Nanobody mutations against a Pleurotus ubiquitin-like protease domain protein

The nanobody covered one face of a helix, the C-terminal strand and the neighbouring loops of its target, a ubiquitin-like protease family profile domain-containing protein from Pleurotus. This surface mixed hydrophobic side chains with charged ones.

Target sequence: MVMSPARSNDIRQTHDRSQAGLKPDRLAPGSLYIVTQPLINGRFHWSLLSVDLNGSITQYQWHEYHGGRTAEKYSAQHIERTSSIYNGINVLAYFKIGGYRHIDQDHFDECCREVFKWSYGTVQENRAHDITPKTWLLRVLDQFVTGGVIVRFDTVQDLEYAVATLSRYKERQFLEAFLKQQPYIAPVMEL

Starting nanobody: QVQLQESGGGSVQAGGSLTLSCAASGYTDSINSMGWFRQAPGKENEGVAAIILIIDLPTYADSVKGRFTISRDNAKDTVYLRMNSLKPEDTAIYYCASSKGLFLRADEGLYWGQGTQVTVSS

In silico complex, binder last:
């Protein structure tokens, strides 16, 4: 049995005259990341960023939606390198999942669509049935472990605990930086 | 380069206790996790306990939960494994390991100690 490494490098401010396109690629081709974003209520939004072999980034998430009869839905969305989520704006951390064997977008999407078949009419009803961005994401990871897409000796529950705990720790640093009007630089941490 | 030195191994009767220590030296600023693996004769290396240093988050193998405790010295790059209620099945060479990652993955570039023998007599 082995325990998986992940690491956040030291926080050094990247010199950058423009926010777009000047930073080294922080997300590696062929890799998968859990991303946590702070919410006002002290909770986090959880989503997945997949980077294909050409460096194209797709965000997969379960999220609020105000355009229909249901409260939430699954979405897969291309992410530009000029976007807030790529540039660490309102991001607590990027957690790189070791042991991931890259799969293409179509297979990724198929797995994601099978997790939650529907949403109730309100977010409150969803939460009463354990339908959340986090539980959606964890079930996707469970499918990936079962299917050999993620090969690890620890459990998805171990990953959840580490991500939640580290995100709470980083949230304190995020809020302190916000109050001091200083930049917060979201680290890349390896699971 | 990181060097790890284990100490505290030895022989004890079943039901006894031992505490292992692991001191890290060298380029330790980038270490994010430390922990312990063990290898019994004729068996594969297995993880025992690990700690994510920045948040003091311990993890344990099911076989040692409730009996073993991993901790660290806040002032030093040293981790400890306190082993209580030892069983003959715990007999093994115990290896300290460290990683730049948050988890100790044996298929990654871990830094390893030399090992220390723990023998538990029935």
């Amino acid at each position: 049995m082995v325990m998986s490494p992940a690491r956040s490098n030291d926080i050094r401010q990247t010199h950058d005259r423009s926010q777009a396109g000047l930073k080294p690629d922080r997300l590696a081709p062929g890799s998968l990341y859990i991303v946590t974003q702070p919410l006002i209520n002290g909770r986090f939004h959880w989503s997945l960023l997949s980077v294909d072999l050409n460096g194209s980034i797709t965000q997969y998430q379960w999220h609020e939606y105000h355009g229909g009869r249901t409260a939430e839905k699954y979405s897969a969305q291309h992410i530009e390198r000029t976007s807030s989520i790529y540039n660490g704006i309102n991001v607590l951390a990027y957690f790189k999942i070791g042991g991931y064997r890259h799969i293409d977008q179509d297979h990724f999407d198929e797995c994601c669509r099978e997790v939650f078949k529907w949403s109730y009419g309100t977010v409150q009803e969803n939460r009463a049935h354990d339908i959340t961005p986090k539980t959606w994401l964890l079930r996707v990871l469970d499918q990936f472990v079962t299917g050999g897409v993620i090969v690890r000796f620890d459990t998805v529950q171990d990953l959840e605990y580490a991500v939640a705990t580290l995100s709470r720790y980083k949230e304190r640093q995020f809020l302190e930086a916000f109050l001091k009007q200083q930049p917060y630089i979201a680290p890349v941490m390896e699971l | 380069q990181v060097q790890l030195q284990e100490s505290g191994g030895g022989s004890v009767q079943a039901g006894g206790s031992l505490t292992l220590s692991c001191a890290a030296s060298g380029y330790t600023d980038s270490i994010n996790s430390m922990g312990w693996f063990r290898q019994a004769p004729g068996k594969e290396n297995e993880g025992v306990a690990a700690i994510i240093l920045i948040i003091d988050l311990p993890t344990y193998a099911d076989s040692v939960k409730g009996r073993f405790t991993i901790s660290r010295d806040n002032a030093k790059d040293t981790v400890y494994l306190r082993m209580n209620s030892l069983k003959p099945e715990d007999t093994a060479i115990y290896y300290c390991a460290s990683s730049k990652g948050l988890f100790l993955r044996a298929d990654e570039g871990l830094y390893w100690g030399q090992g220390t023998q723990v023998t538990v007599s029935s």

All structures and binding effects described here were computed, and none was measured. Each mutant was made from the current lead, initially the starting nanobody, and compared with it. Mutations were always in the binder, and numbering runs sequentially along each chain, not by an antibody scheme.

1. The first mutant combined L57Y in CDR2 with F103G in CDR3. Leu57 had rested on target Tyr161 and Ala162, while Phe103 had sat among target Asp154, Asp158, Leu159, Ala162 and Leu191. Predicted binding after these mutations was weaker. The mutant could not be placed reliably. Losing the phenyl ring probably left a hydrophobic gap, though the two mutations were not separated.

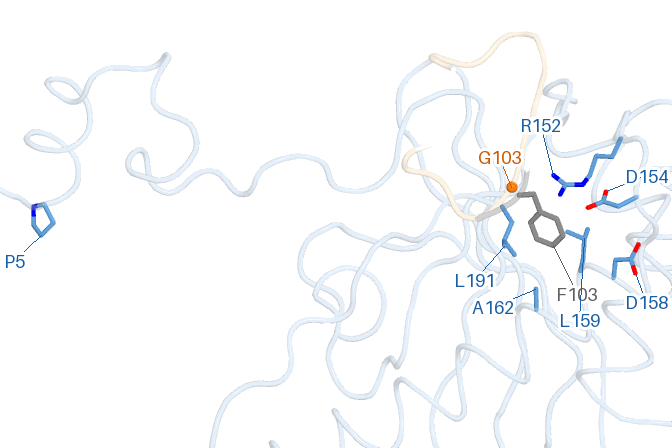
F103G beside target Asp158, Leu159, Ala162 and Leu191, with the old side chain in gray, the new in orange and target residues in blue. Each close-up shows one of several predicted models, with close polar atoms joined by dashes; a bond that most other predictions lack is treated as absent in the text.

2. I54E changed a CDR2 isoleucine that had lain against target Tyr169. According to the model, it likely enhanced binding, and the mutant became the current lead. In a shifted pose, Glu54 kept the Tyr169 contact and formed a salt bridge with target Lys170, a charge pairing that plausibly explained the gain.

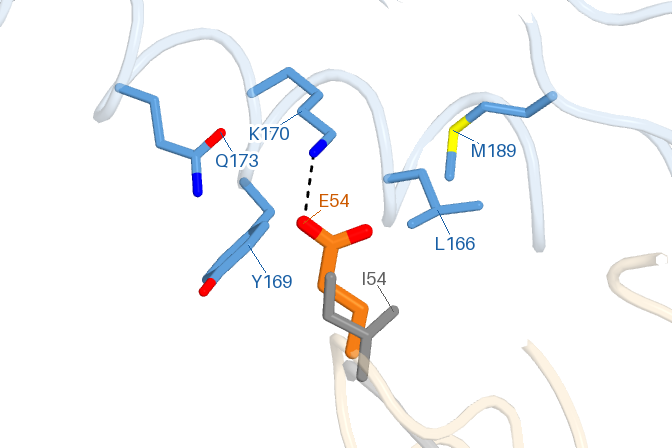
I54E with target Leu166, Tyr169 and Lys170.

3. E54Y and I55W put two aromatic residues into CDR2. Glu54 had engaged target Tyr169 and Lys170, and Ile55 had lain along the target helix at Thr165, Leu166 and Tyr169. This mutant was predicted to underperform the current lead by a wide margin. No dependable pose emerged. The charge that paired with Lys170 was gone, and the large rings may have crowded the helix.

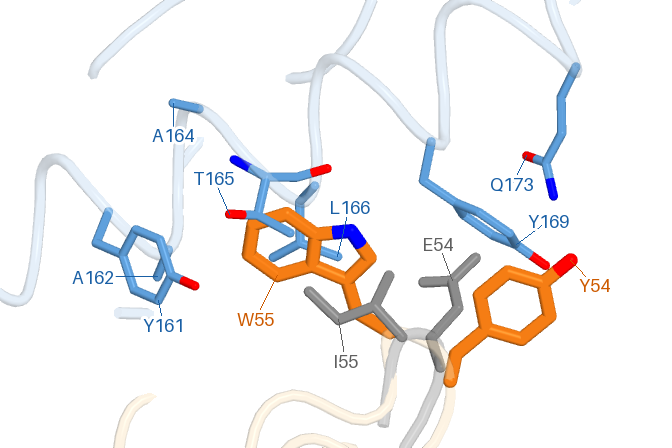
E54Y and I55W laid onto the earlier pose, with target Thr165, Leu166 and Tyr169.

4. N32K in CDR1 and A50G in CDR2 altered two residues that had made no lasting contact with the target. Computed binding afterwards was about the same, and the current lead was kept. Neither new residue engaged the target steadily, which probably explained the lack of effect.

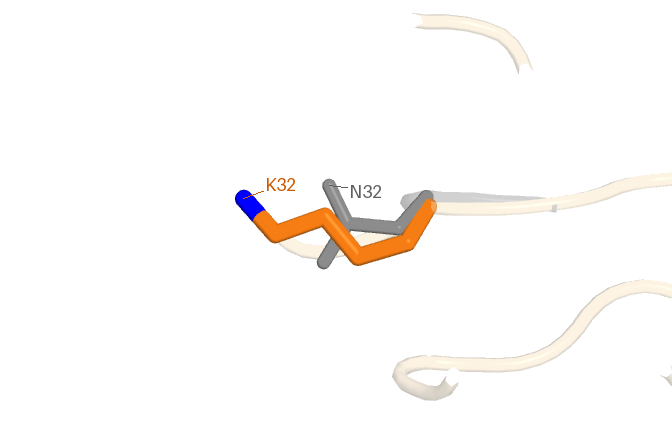
N32K, with the old binder laid onto the new pose and no target residue near enough to draw.

5. L102G removed a CDR3 side chain that had packed against target Phe95, Leu166, Met189 and Glu190, at a position whose backbone hydrogen-bonded to that of Glu190. The model indicated that it likely diminished binding greatly. The mutant had no well-defined pose. Glycine offers no side chain to bury, and its flexibility may also have loosened the backbone pairing.

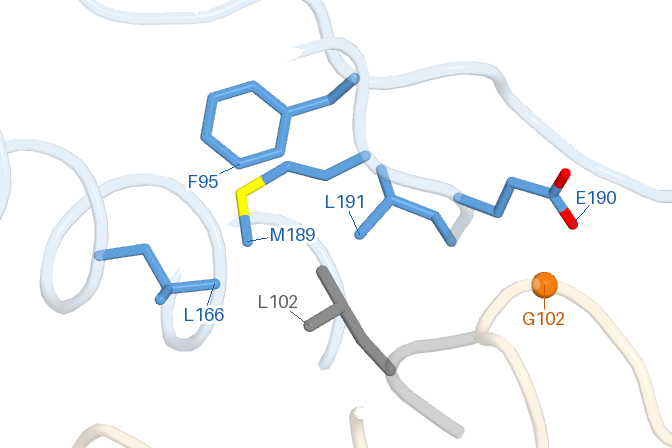
L102G laid onto the earlier pose, with target Phe95, Leu166, Met189 and Glu190.

6. G101R and L102Q changed adjacent CDR3 residues. Gly101 had only grazed target Glu190, whereas Leu102 had covered the hydrophobic patch around target Leu166 and Met189. The binder carrying both underperformed the current lead in predicted binding. Its placement was uncertain. A polar amide probably suited that patch poorly, although the arginine may have contributed.

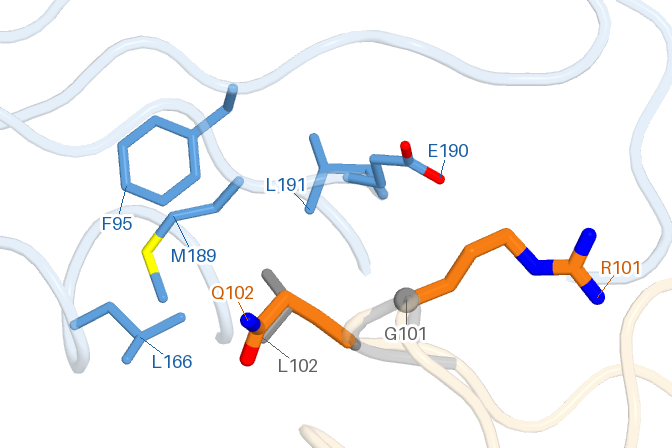
L102Q and G101R laid onto the earlier pose, with target Leu166, Met189 and Glu190.

7. F103A and R105V shortened two CDR3 side chains. Phe103 had contacted target Asp158, Leu159, Ala162 and Leu191, and Arg105 had rested on target Gly98, near the like charge of target Arg152. Modelled binding after the pair was weaker. The binder adopted a different pose, with Ala103 brushing target Asn90 and Phe174, and Val105 just reaching Phe174. Loss of the ring may have released CDR3 from its site.

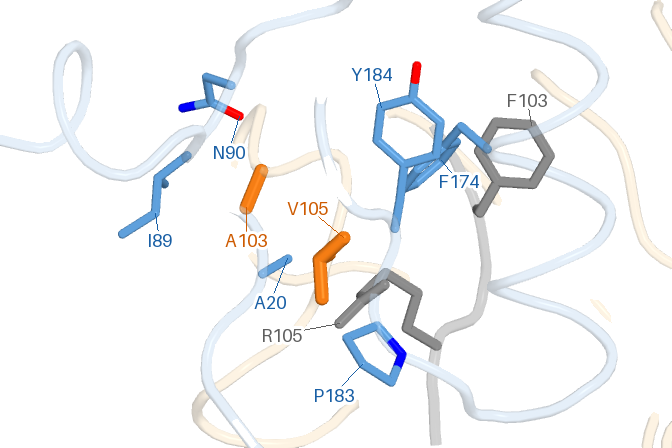
F103A and R105V near target Asn90 and Phe174, with the old binder laid onto the new pose.

8. L102Q was next paired with R105V. Leu102 had spanned target Phe95, Leu166, Met189 and Glu190, and Arg105 had met target Gly98. From what the model said, the pair likely diminished binding sharply. No trustworthy pose was found. Both mutants containing Gln102 fared poorly, hinting that polarity was unwelcome there, though neither isolated it.

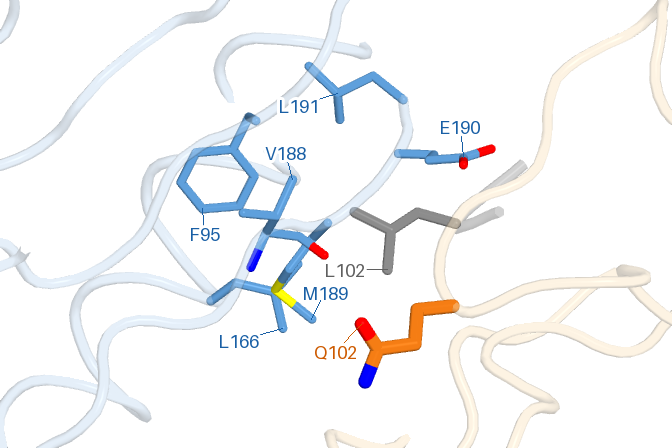
L102Q laid onto the earlier pose, with target Phe95, Leu166 and Met189.

9. I52T and F103Y each introduced a hydroxyl group. Ile52 in CDR2 had lightly touched target Ala162, and Phe103 had nestled against target Asp158, Leu159, Ala162 and Leu191. This mutant fell far short of the current lead in predicted binding. It could not be positioned with confidence. Burying a tyrosine hydroxyl among leucines may have been costly, but an effect of Thr52 could not be excluded.

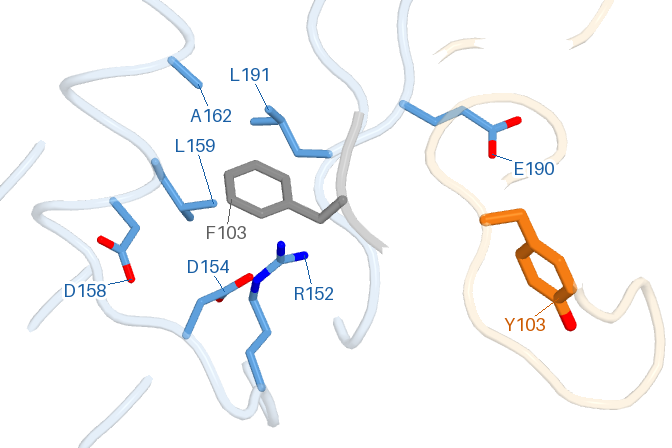
F103Y laid onto the earlier pose, with target Asp158, Leu159, Ala162 and Leu191.

10. L57Y and L102Y replaced two leucines with tyrosines. Leu57 had touched target Tyr161, and Leu102 had covered target Phe95, Leu166, Met189 and Glu190. Predicted binding afterwards was much stronger, and this mutant became the current lead. Tyr57 packed against target Asp158 and Tyr161 and hydrogen-bonded to Asp158, while Tyr102 retained Leu166, Met189 and the backbone bond to Glu190. As the pose shifted, binder Ile55 gained target Tyr161 and Ala162, binder Glu54 lost its salt bridge, and binder Glu108 no longer lay near the like-charged Glu190. A closer fit along the helix plausibly drove the gain.

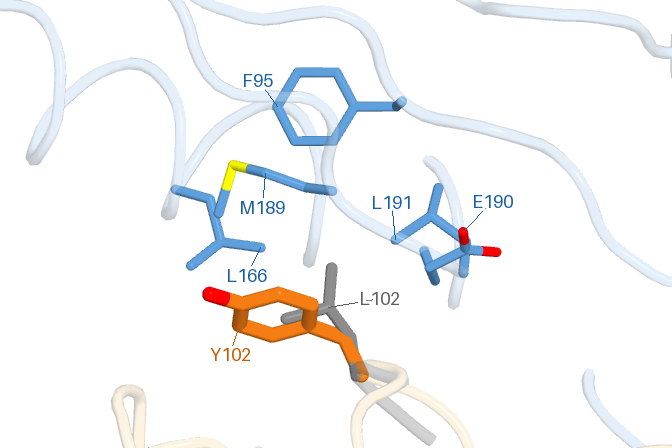
L102Y with target Phe95, Leu166, Met189 and Glu190.

11. Y102R and F103L altered the middle of CDR3. Tyr102 had lain on target Leu166 and Met189, and Phe103 had filled the site around target Leu159 and Leu191. The model suggested that binding was likely much diminished. In a different pose, Arg102 met target Pro38 and Leu39, while Leu103 lay among target Pro38, Asn90, Val91, Leu92, Phe174 and Tyr184. The original hydrophobic site probably accommodated the charge, the smaller side chain or both poorly.

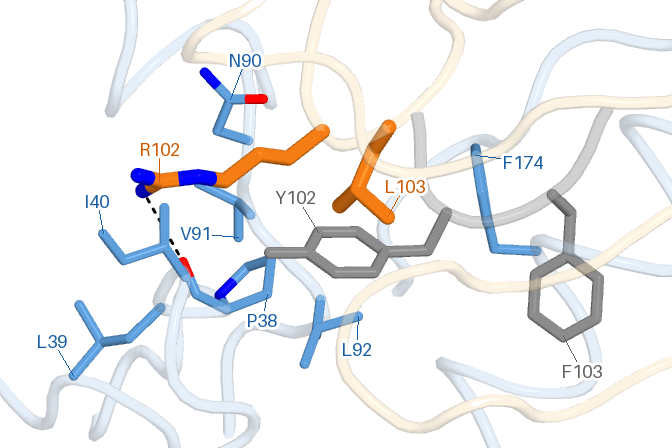
F103L and Y102R near target Pro38, Leu39, Asn90 and Phe174, with the old binder laid onto the new pose.

12. G101R was combined with F103I. Gly101 had skimmed target Glu190, and Phe103 had reached target Asp154, Asp158, Leu159, Ala162 and Leu191. The mutant was computed to underperform the current lead heavily. Arg101 packed against Glu190, but Ile103 kept only Leu159 and Leu191. The shifted pose restored the salt bridge of binder Glu54, yet cost binder Ile55 and Tyr57 some helix contacts. Isoleucine seemed unable to fill the ring's space, although Arg101 may have shared responsibility.

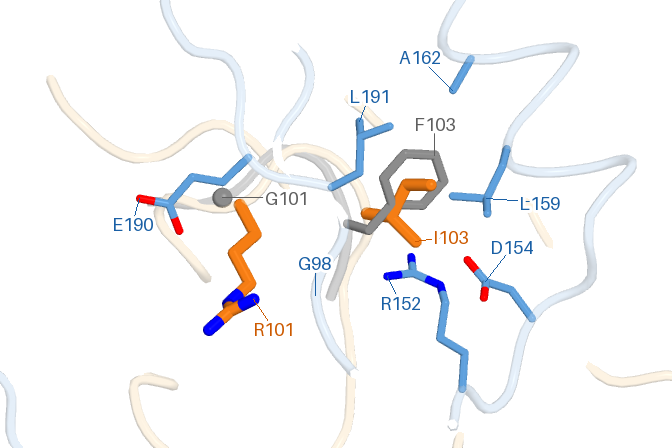
F103I and G101R near target Leu159, Glu190 and Leu191, with the old binder laid onto the new pose.

13. A50G and R105V were made together. Ala50 had lacked a stable target contact, and Arg105 had lain on target Gly98, close to target Arg152. Expected binding after these mutations was much stronger, making this the current lead. Gly50 grazed target Phe153, and Val105 kept the Gly98 contact. With a shift in pose, binder Thr59, Phe103 and Glu108 gained target Asp154, Arg152 and Gly98, respectively, while binder Ile55 left target Leu166. Relief of charge repulsion was a likely cause, though R105V was never tested alone. In mutants 7 and 8, changes at 103 or 102 may have masked its benefit.

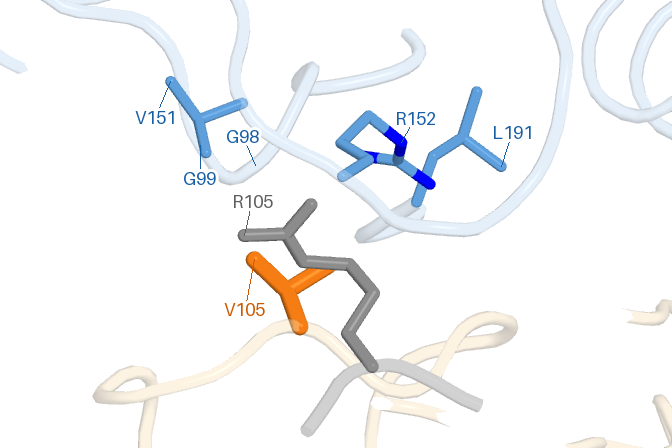
R105V with target Gly98, Gly99 and Arg152.

14. G50H and Y57I both lay in CDR2. Gly50 had just reached target Phe153, and Tyr57 had contacted target Tyr161 and hydrogen-bonded to target Asp158. By the model's account, the pair likely diminished binding. His50 packed against Phe153, and Ile57 met target Tyr161 and Thr165 but not Asp158. Binder Glu54 lost target Tyr169, and binder Ile55 traded target Tyr161 and Ala162 for Leu166. The missing hydrogen bond and altered helix packing may have outweighed the histidine's new contact.

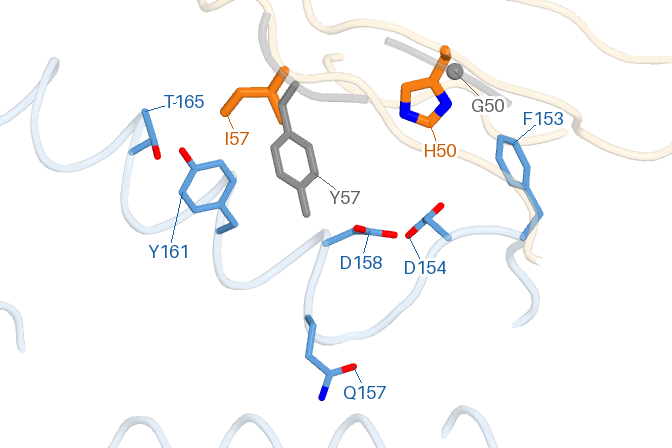
Y57I and G50H with target Phe153, Asp158, Tyr161 and Thr165.

15. Y102L restored the original leucine where tyrosine had contacted target Leu166 and Met189. This binder roughly matched the current lead in predicted binding and was not carried forward. Leu102 packed against target Leu166, Met189, Glu190 and Leu191 and preserved the backbone bond. Either side chain apparently sufficed, suggesting that mutant 10 owed more to L57Y, although the background had since changed.

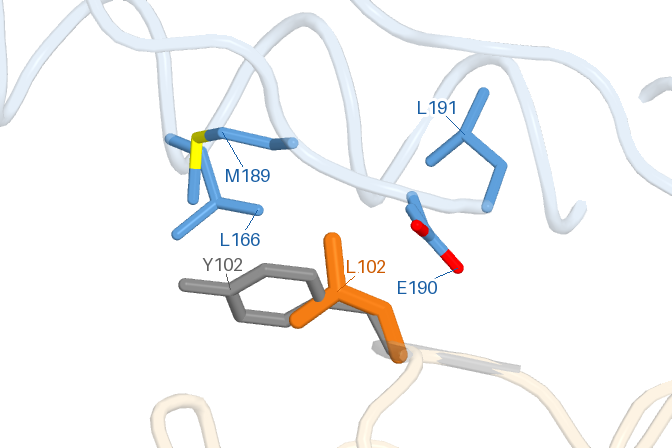
Y102L with target Leu166, Met189, Glu190 and Leu191.

16. Y102F and E108S changed two CDR3 positions. Tyr102 had covered target Leu166 and Met189, while Glu108 had touched target Gly98 and hydrogen-bonded to the backbone of target Gly99. Predicted binding afterwards was about the same, so the current lead stayed. Phe102 reproduced the tyrosine's contacts, and Ser108 made no persistent ones. Both the tyrosine hydroxyl and the glutamate's contacts therefore appeared dispensable.

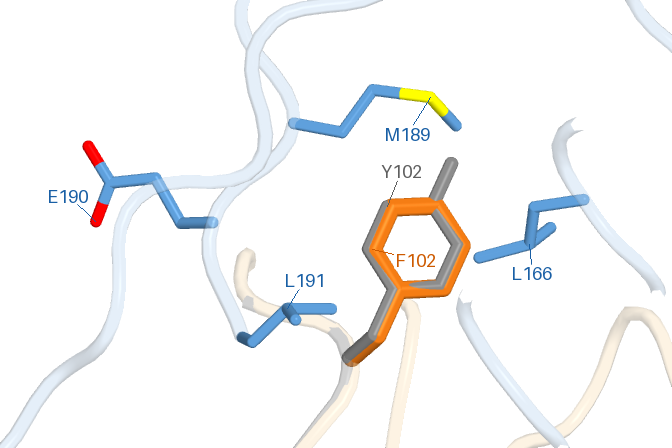
Y102F with target Leu166, Met189 and Glu190.

The best design overall was mutant 13, carrying A50G, I54E, L57Y, L102Y and R105V. It was predicted to bind far better than the starting nanobody, through a confidently modelled interface in which its framework residues Phe37 and Ala61 also met target Phe153.

Final nanobody: QVQLQESGGGSVQAGGSLTLSCAASGYTDSINSMGWFRQAPGKENEGVAGIILEIDYPTYADSVKGRFTISRDNAKDTVYLRMNSLKPEDTAIYYCASSKGYFLVADEGLYWGQGTQVTVSS

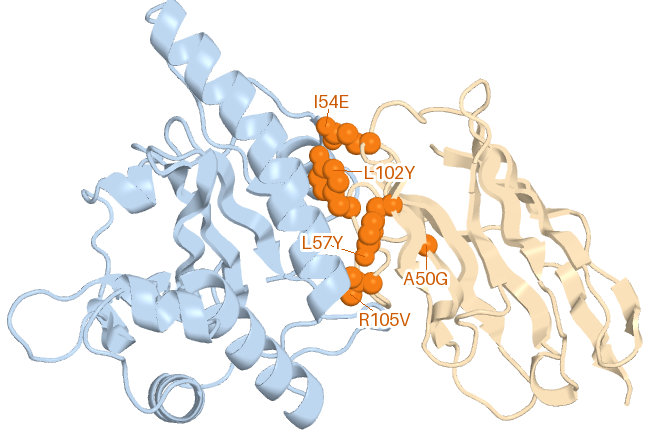
The whole final complex, with the target in pale blue, the binder in pale orange and side chains that differ from the start as orange spheres.

The predictions favored a binder anchored by two neighbouring CDR3 residues. Position 103 did best as phenylalanine, lodged among target Leu159, Ala162 and Leu191; every mutant that replaced it lost ground, although each carried a second mutation. Position 102 needed a sizeable hydrophobic side chain over target Leu166 and Met189, with its backbone bonded to target Glu190. Leucine, tyrosine and phenylalanine served about equally.

Around that core, the predictions favored designs with Tyr57 bonded to target Asp158, Ile55 along the helix, and a small uncharged residue at 105 near target Arg152, accompanied by Gly50. Glutamate was preferred to isoleucine at 54, although its salt bridge did not persist. They argued against glycine, glutamine or arginine at 102, paired bulky aromatics at 54 and 55, and probably a positive charge at 105.